The target is thioredoxin from Flavobacteriia.

Target sequence: MEEIRNLIYGDRPVLIDFYTDDCGPCKLLNQVLDELKAEVGDGIEIIRVDIDKEKLTTINFDSTYQIMGTPTMLLFKEGKLVWRYSGVLFKDDLLDRISPFVYETNNV

Starting nanobody, numbered sequentially along its chain: DVQLVESGGGSVQAGGSLRLSCAASGRISDNYIMAWFRQAPGKEREFVVAIKVSSGTTSYADSVKGRFTISVDNAKDTVYLQMNSLKPEDTAVYYCAAILQLYGGVAYKEYWGLGTQVTVSS

In silico complex, binder last:
């Protein structure tokens, strides 16, 4: 929890994926997030939270943000939630949706 | 509701090829993501490949990229997995899955086949 909080208030966008093991869509999204990380590199921090194993972390985020199901992604920038999505997106669609928060005009 | 029946599994020597089929009992609509998963003995089920039917967009696990290809024949409501350059590590039960994501973003329906065994001997 403290490690996640430190990243959220850090200098990079943080994408948190809340997932569970027996979830086909979650496994697909995990692959998509690997593809996203490969493309964006150090421009984003990606954290995966197993809601069945990381119960305290999940409860803390659910109390504030209402994690309604899995997979759920929360995107933080400068300590603030700037984007969220519940479900699966393929890499190009995901990147298009989050690009305003990940890219700022300095990728020339 | 969609029922999925896999076929085409079997035994093959390393370096060989197999083609899996997944016949859907209902029409595969543009709203589906079709996928293959696999499970080796003593391991958790792992993702292999998915295709978004509406766009043809695919995502492959790194371990199968360049060797496996997914395709959909909407006219036959059938999904295929062409597996080339097979390795002993590919030995598993292969499951076809259909994922329908409902509006609201918090719900989806998952339909699973019963699986087909693939065995790759060295």
């Amino acid at each position: 929890m403290e490690e996640i909080r430190n990243l959220i208030y850090g200098d990079r966008p943080v994408l948190i994926d809340f997932y569970t093991d027996d979830c086909g869509p979650c496994k697909l999204l995990n692959q998509v997030l690997d593809e996203l990380k490969a493309e964006v590199g150090d421009g984003i921090e990606i954290i995966r939270v197993d809601i069945d194993k990381e119960k305290l972390t999940t409860i803390n985020f659910d109390s504030t943000y209402q994690i309604m199901g899995t997979p759920t992604m929360l995107l933080f920038k400068e300590g603030k939630l700037v984007w969220r999505y519940s479900g699966v997106l393929f890499k190009d669609d995901l990147l298009d949706r989050i690009s305003p928060f990940v890219y700022e005009t300095n990728n020339v | 509701d969609v029922q999925l029946v896999e076929s085409g599994g079997g035994s093959v020597q390393a370096g060989g090829s197999l083609r899996l089929s997944c016949a859907a009992s209902g029409r595969i609509s543009d709203n589906y993501i079709m996928a293959w998963f696999r499970q080796a003995p003593g391991k958790e089920r792992e993702f292999v490949v998915a295709i978004k039917v509406s766009s043809g967009t695919t995502s492959y696990a790194d371990s199968v990229k360049g060797r496996f290809t997914i395709s959909v024949d909407n006219a036959k409501d059938t999904v295929y997995l062409q597996m080339n350059s097979l390795k002993p590590e590919d030995t598993a039960v292969y499951y076809c899955a259909a994922i329908l994501q409902l509006y609201g973003g918090v719900a989806y329906k998952e339909y699973w086949g019963l699986g087909t065994q693939v065995t790759v001997s060295s």

Every structure and binding effect here is a computational prediction, and none has been measured.

## Mutant 1: Y108E

We begin in the binder's CDR3 with Y108E, which is expected to reduce affinity. The tyrosine rests against target C23 and P25. Glutamate keeps P25, reaches G87 and hydrogen bonds to the V88 backbone, but gives up C23. Elsewhere, binder G104 and W112 gain contacts while V106 leaves target M68. Perhaps the gains cannot replace the aromatic packing.

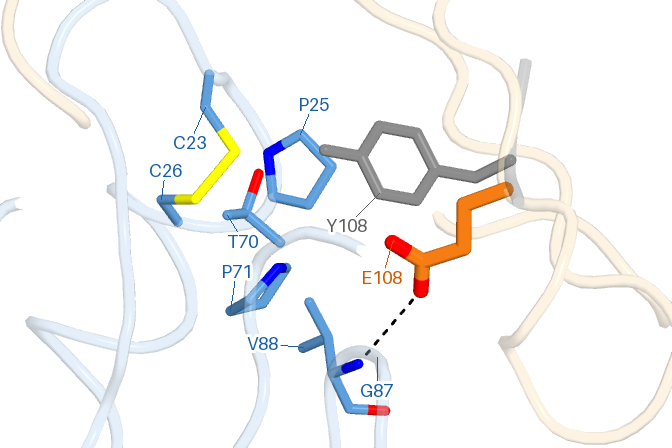
Y108E near target C23, P25, G87 and V88, with the old side chain gray, the new one orange and target residues blue. These views use one predicted model apiece and draw its polar contacts as dashes; a bond that most other predictions lack is treated as absent in the text.

## Mutant 2: Q101L

Back on the starting design, Q101L is expected to reduce affinity sharply. This CDR3 glutamine lies against target G87 and hydrogen bonds to the V88 backbone. Leucine's side chain cannot make that bond, which may be why no reliable binding arrangement emerges.

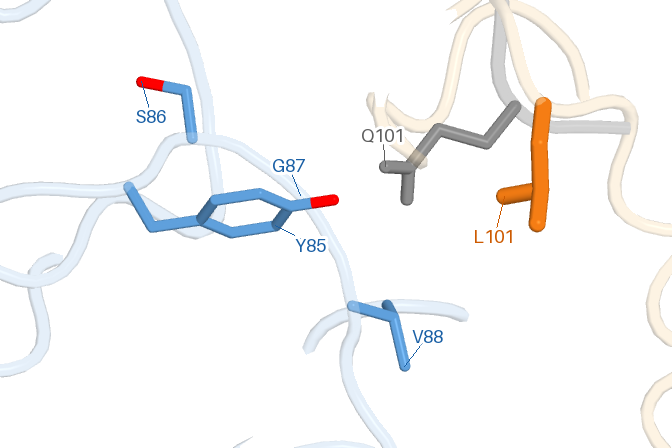
Q101L beside target Y85, S86, G87 and V88.

## Mutant 3: A50F+I51G+S59R+Y108N

Together, A50F+I51G+S59R+Y108N are expected to reduce affinity greatly. In CDR2, A50 originally sits against target L28 and F90, and S59 hydrogen bonds to target E35. Larger side chains could crowd that patch, but the mutant cannot be placed with confidence, and we cannot blame any one mutation.

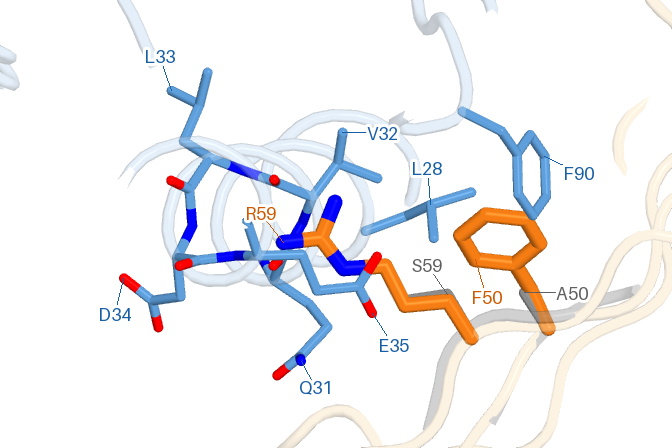
S59R and A50F, overlaid on the earlier pose, near target L28, Q31, E35 and F90.

## Mutant 4: I99N

I99N, in CDR3, is expected to reduce affinity by a wide margin. Isoleucine covers target P25, whereas asparagine leaves the complex uncertain. A proline ring offers mostly hydrocarbon, so a small polar amide is probably a poor partner.

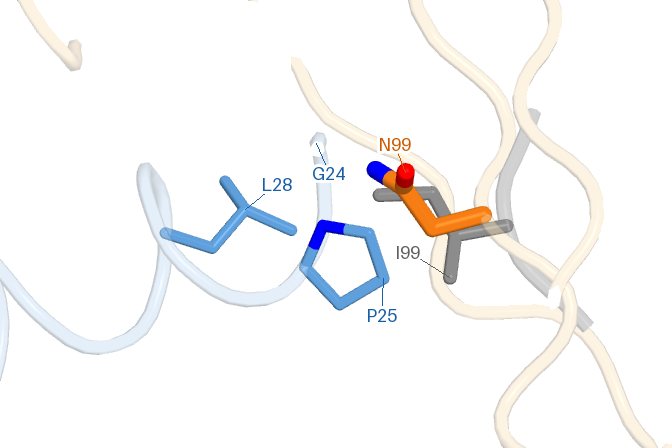
I99N beside target G24, P25 and L28.

## Mutant 5: S59T

With S59T, predicted affinity is about unchanged. Both side chains hydrogen bond to target E35 and touch F90, consistent with one small hydroxyl-bearing residue standing in for another. We stay with the starting design.

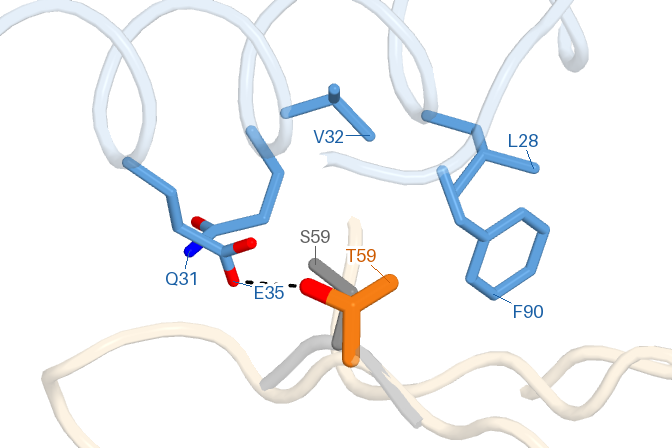
S59T among target L28, Q31, E35 and F90.

## Mutant 6: V106Q

Next comes V106Q, which is expected to enhance affinity. In CDR3, valine packs against target M68, while glutamine only grazes M68 and S86. A polar residue may suit this edge of the interface, but the contacts do not explain the gain. We carry it forward as the best design so far.

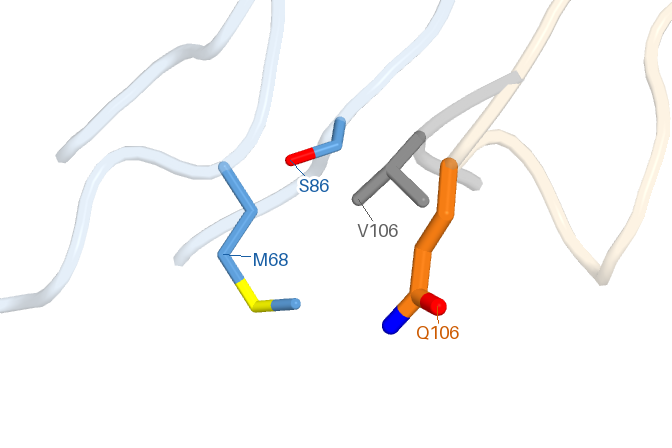
V106Q beside target M68 and S86.

## Mutant 7: Q101L with Q106 in place

On this new background, Q101L is again expected to reduce affinity, though less severely. Glutamine here hydrogen bonds to target Y85 and the V88 backbone, and leucine makes no lasting contact. Both comparisons suggest that this position needs a polar tip.

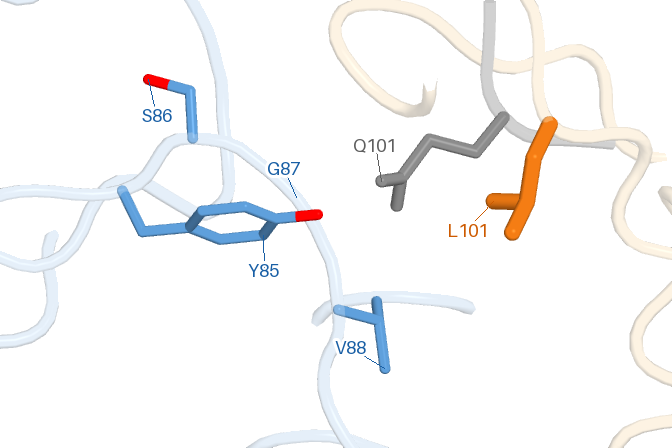
Q101L near target Y85 through V88.

## Mutant 8: S59Y

S59Y is expected to reduce affinity steeply. Tyrosine keeps serine's partners, target E35 and F90, and adds L28, Q31 and V32, including backbone hydrogen bonds. Salt bridges even form elsewhere. But look at the cost: binder I33 and A50 lose target L28, binder F37 loses target K27, and binder D62 approaches the like-charged target E35. The large ring seems to gain its contacts at the expense of the surrounding fit.

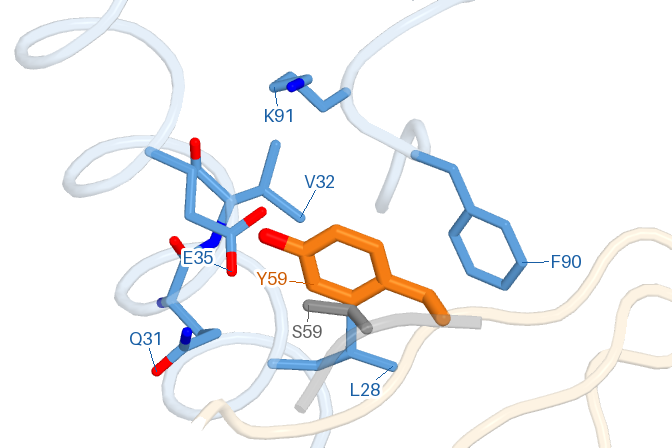
S59Y among target L28, Q31, V32, E35 and F90.

## Mutant 9: Q101R

Returning to CDR3, Q101R is expected to enhance affinity. Arginine preserves the hydrogen bond to target Y85 and bonds to the backbone at S86 instead of V88. Its long reach and hydrogen-bond donors may suit this strand, even though binder A50 loses target F90. R101 joins Q106 in the best design so far.

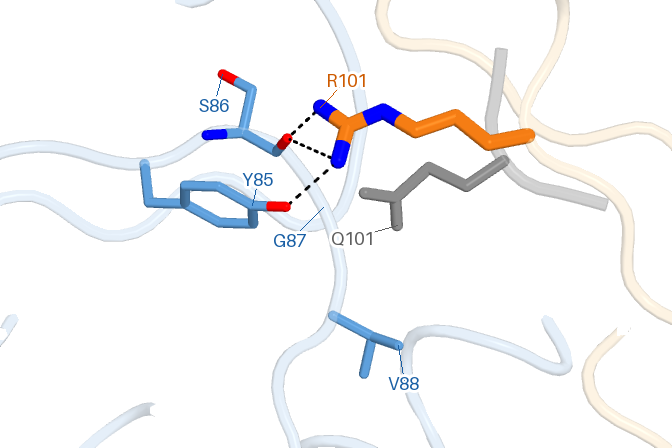
Q101R alongside target Y85, S86, G87 and V88.

## Mutant 10: T57W

In CDR2, T57W is expected to reduce affinity drastically. Threonine leans on target F90, and tryptophan yields no dependable pose. You might imagine the aromatic rings stacking, but there may simply be too little room.

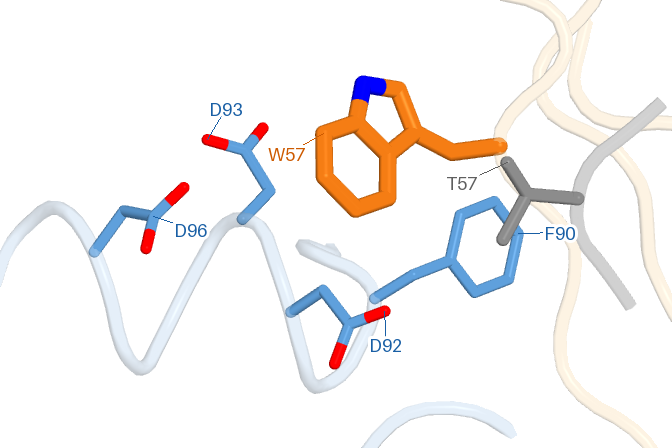
T57W near target F90, D92, D93 and D96.

## Mutant 11: T57P

At the same position, T57P leaves expected affinity roughly where it is. Proline touches target F90 just as threonine does, suggesting that compact size matters more than the hydroxyl. The mutation is not kept.

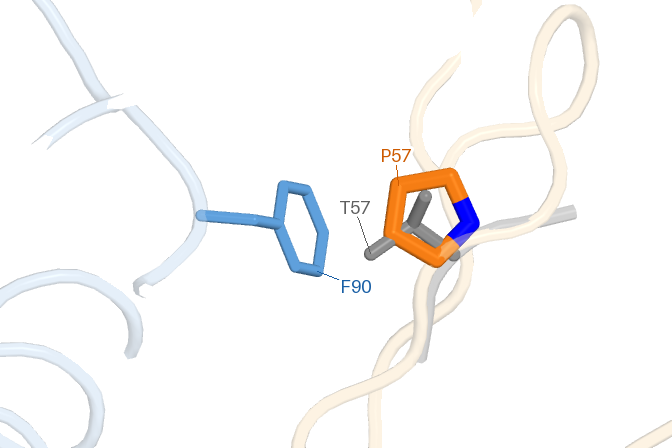
T57P beside target F90.

## Mutant 12: I51K

I51K makes little difference to predicted affinity. Either residue at this CDR2 position only brushes target F90, which probably explains why a new charge is tolerated. We retain isoleucine.

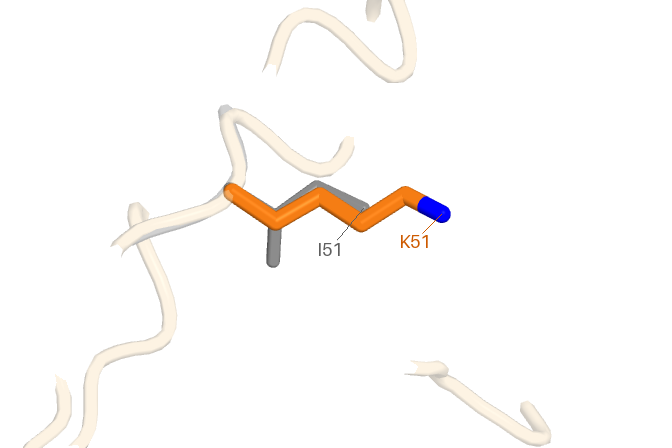
I51K, with no target residue close enough to be drawn.

## Mutant 13: T57S+I99W+G104S+A107S

The combination T57S+I99W+G104S+A107S is expected to enhance affinity. Where I99 meets only target P25, tryptophan spreads across G24, P25 and L28. Binder S57 keeps target F90, and binder A50 regains it, while CDR3 positions 104 and 107 have no persistent contact before or after. The broader tryptophan surface is a plausible cause, but its effect is not isolated. All four mutations enter the best design so far.

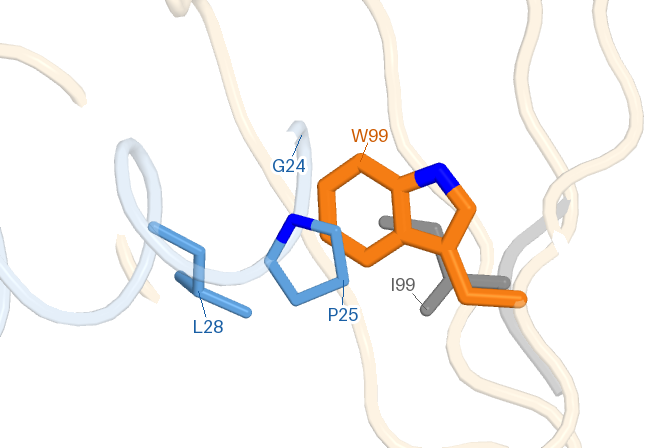
I99W beside target G24, P25 and L28.

## Mutant 14: I33L+T58S+S59T+Q106Y

Now take I33L+T58S+S59T+Q106Y, which is expected to reduce affinity strongly. The binder shifts on the target. In CDR1, position 33 trades target F90 for P25, while binder 106 moves from target M68 to G69, and binder 59 loses its bond to target E35. Binder K52 gains hydrogen bonds, but F37, F47 and A50 each lose a contact with the target helix. S59T was neutral alone, so the other mutations, or their combination, are the likelier cause.

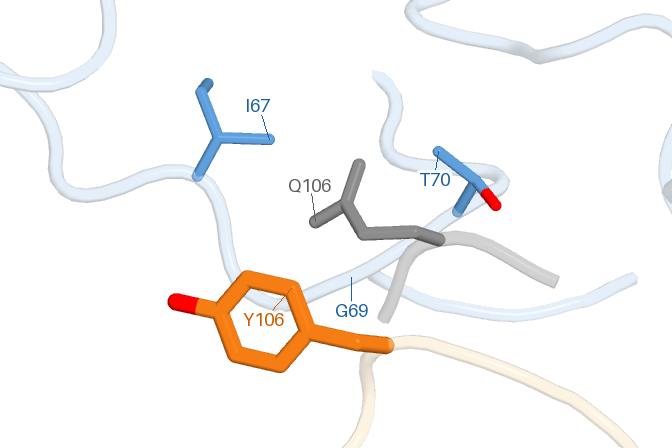
Q106Y near target I67, G69 and T70, with the old binder overlaid on the new pose.

## Mutant 15: A50V+W99M+R101M+G105R

A50V+W99M+R101M+G105R is expected to reduce affinity severely. It removes both the ring covering target G24, P25 and L28 and the arginine bonding to target Y85 and S86. Methionine offers neither a broad flat face nor those donors. With no trustworthy structure for the mutant, that explanation stays tentative.

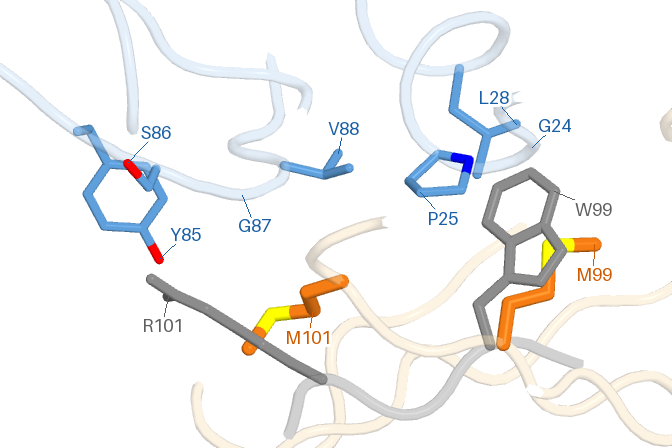
R101M and W99M near target G24, P25, L28, Y85 and S86.

## Mutant 16: K52V+T58D+G105T+E110Y

Introducing K52V+T58D+G105T+E110Y is expected to reduce affinity greatly. Beforehand, binder K52 lies against target F90, and E110 in CDR3 touches target P25 and hydrogen bonds to the G24 backbone. Afterwards, the binder's placement is unresolved. Losing the carboxylate could matter, but we cannot separate the four effects.

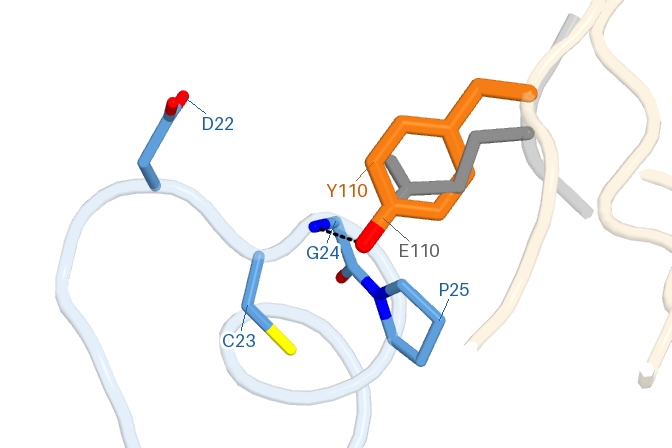
E110Y beside target D22, C23, G24 and P25.

## Mutant 17: A50V+I51L+S59D+Y108P

A50V+I51L+S59D+Y108P is expected to reduce affinity sharply. In the best design so far, Y108 contacts target P25, G87 and V88 and bonds to the V88 backbone. Proline removes that aromatic side chain and constrains the loop, while binder D59 might repel target E35. Both remain inferences, since no convincing complex emerges.

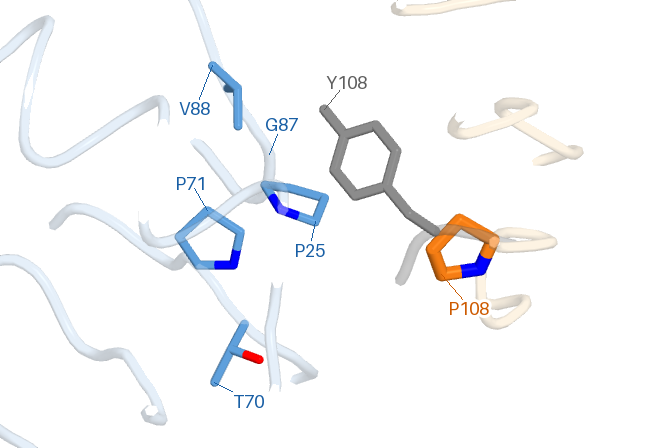
Y108P, overlaid on the earlier pose, near target P25, T70, P71, G87 and V88.

## What this target wants

The best design overall is mutant 13, carrying T57S+I99W+Q101R+G104S+V106Q+A107S. Together, these mutations are expected to enhance affinity greatly over the start, and the interface is predicted with confidence.

Final sequence: DVQLVESGGGSVQAGGSLRLSCAASGRISDNYIMAWFRQAPGKEREFVVAIKVSSGSTSYADSVKGRFTISVDNAKDTVYLQMNSLKPEDTAVYYCAAWLRLYSGQSYKEYWGLGTQVTVSS

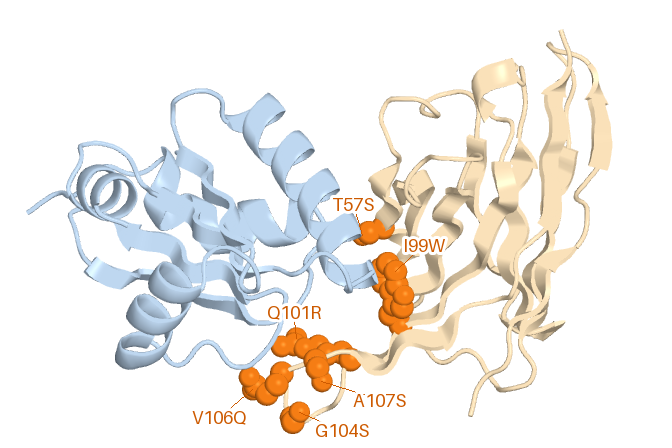
The whole final complex, with the target pale blue, the binder pale orange and side chains that differ from the start as orange spheres.

So what do the predictions favor? Around target P25, they favor hydrophobic cover from binder positions 99 and 108, aromatic at both in the best design, with binder E110 bonding to the target G24 backbone. At target Y85 and S86, they favor a long hydrogen-bond donor at binder 101, with arginine ahead of glutamine. Near target M68, glutamine at binder 106 is preferred to valine.

Around target L28 and F90, the favored design keeps binder I33, A50 and K52, with a compact residue at 57 and a small hydroxyl-bearing one at 59 to meet target E35. Framework F37, F47 and Y60 line the target helix, although none was varied.

The predictions argue against bulky residues at binder 57 and 59, a purely hydrophobic one at 101, and smaller polar replacements at 99 or 108. They also caution against extra contacts that disturb the packing already in place.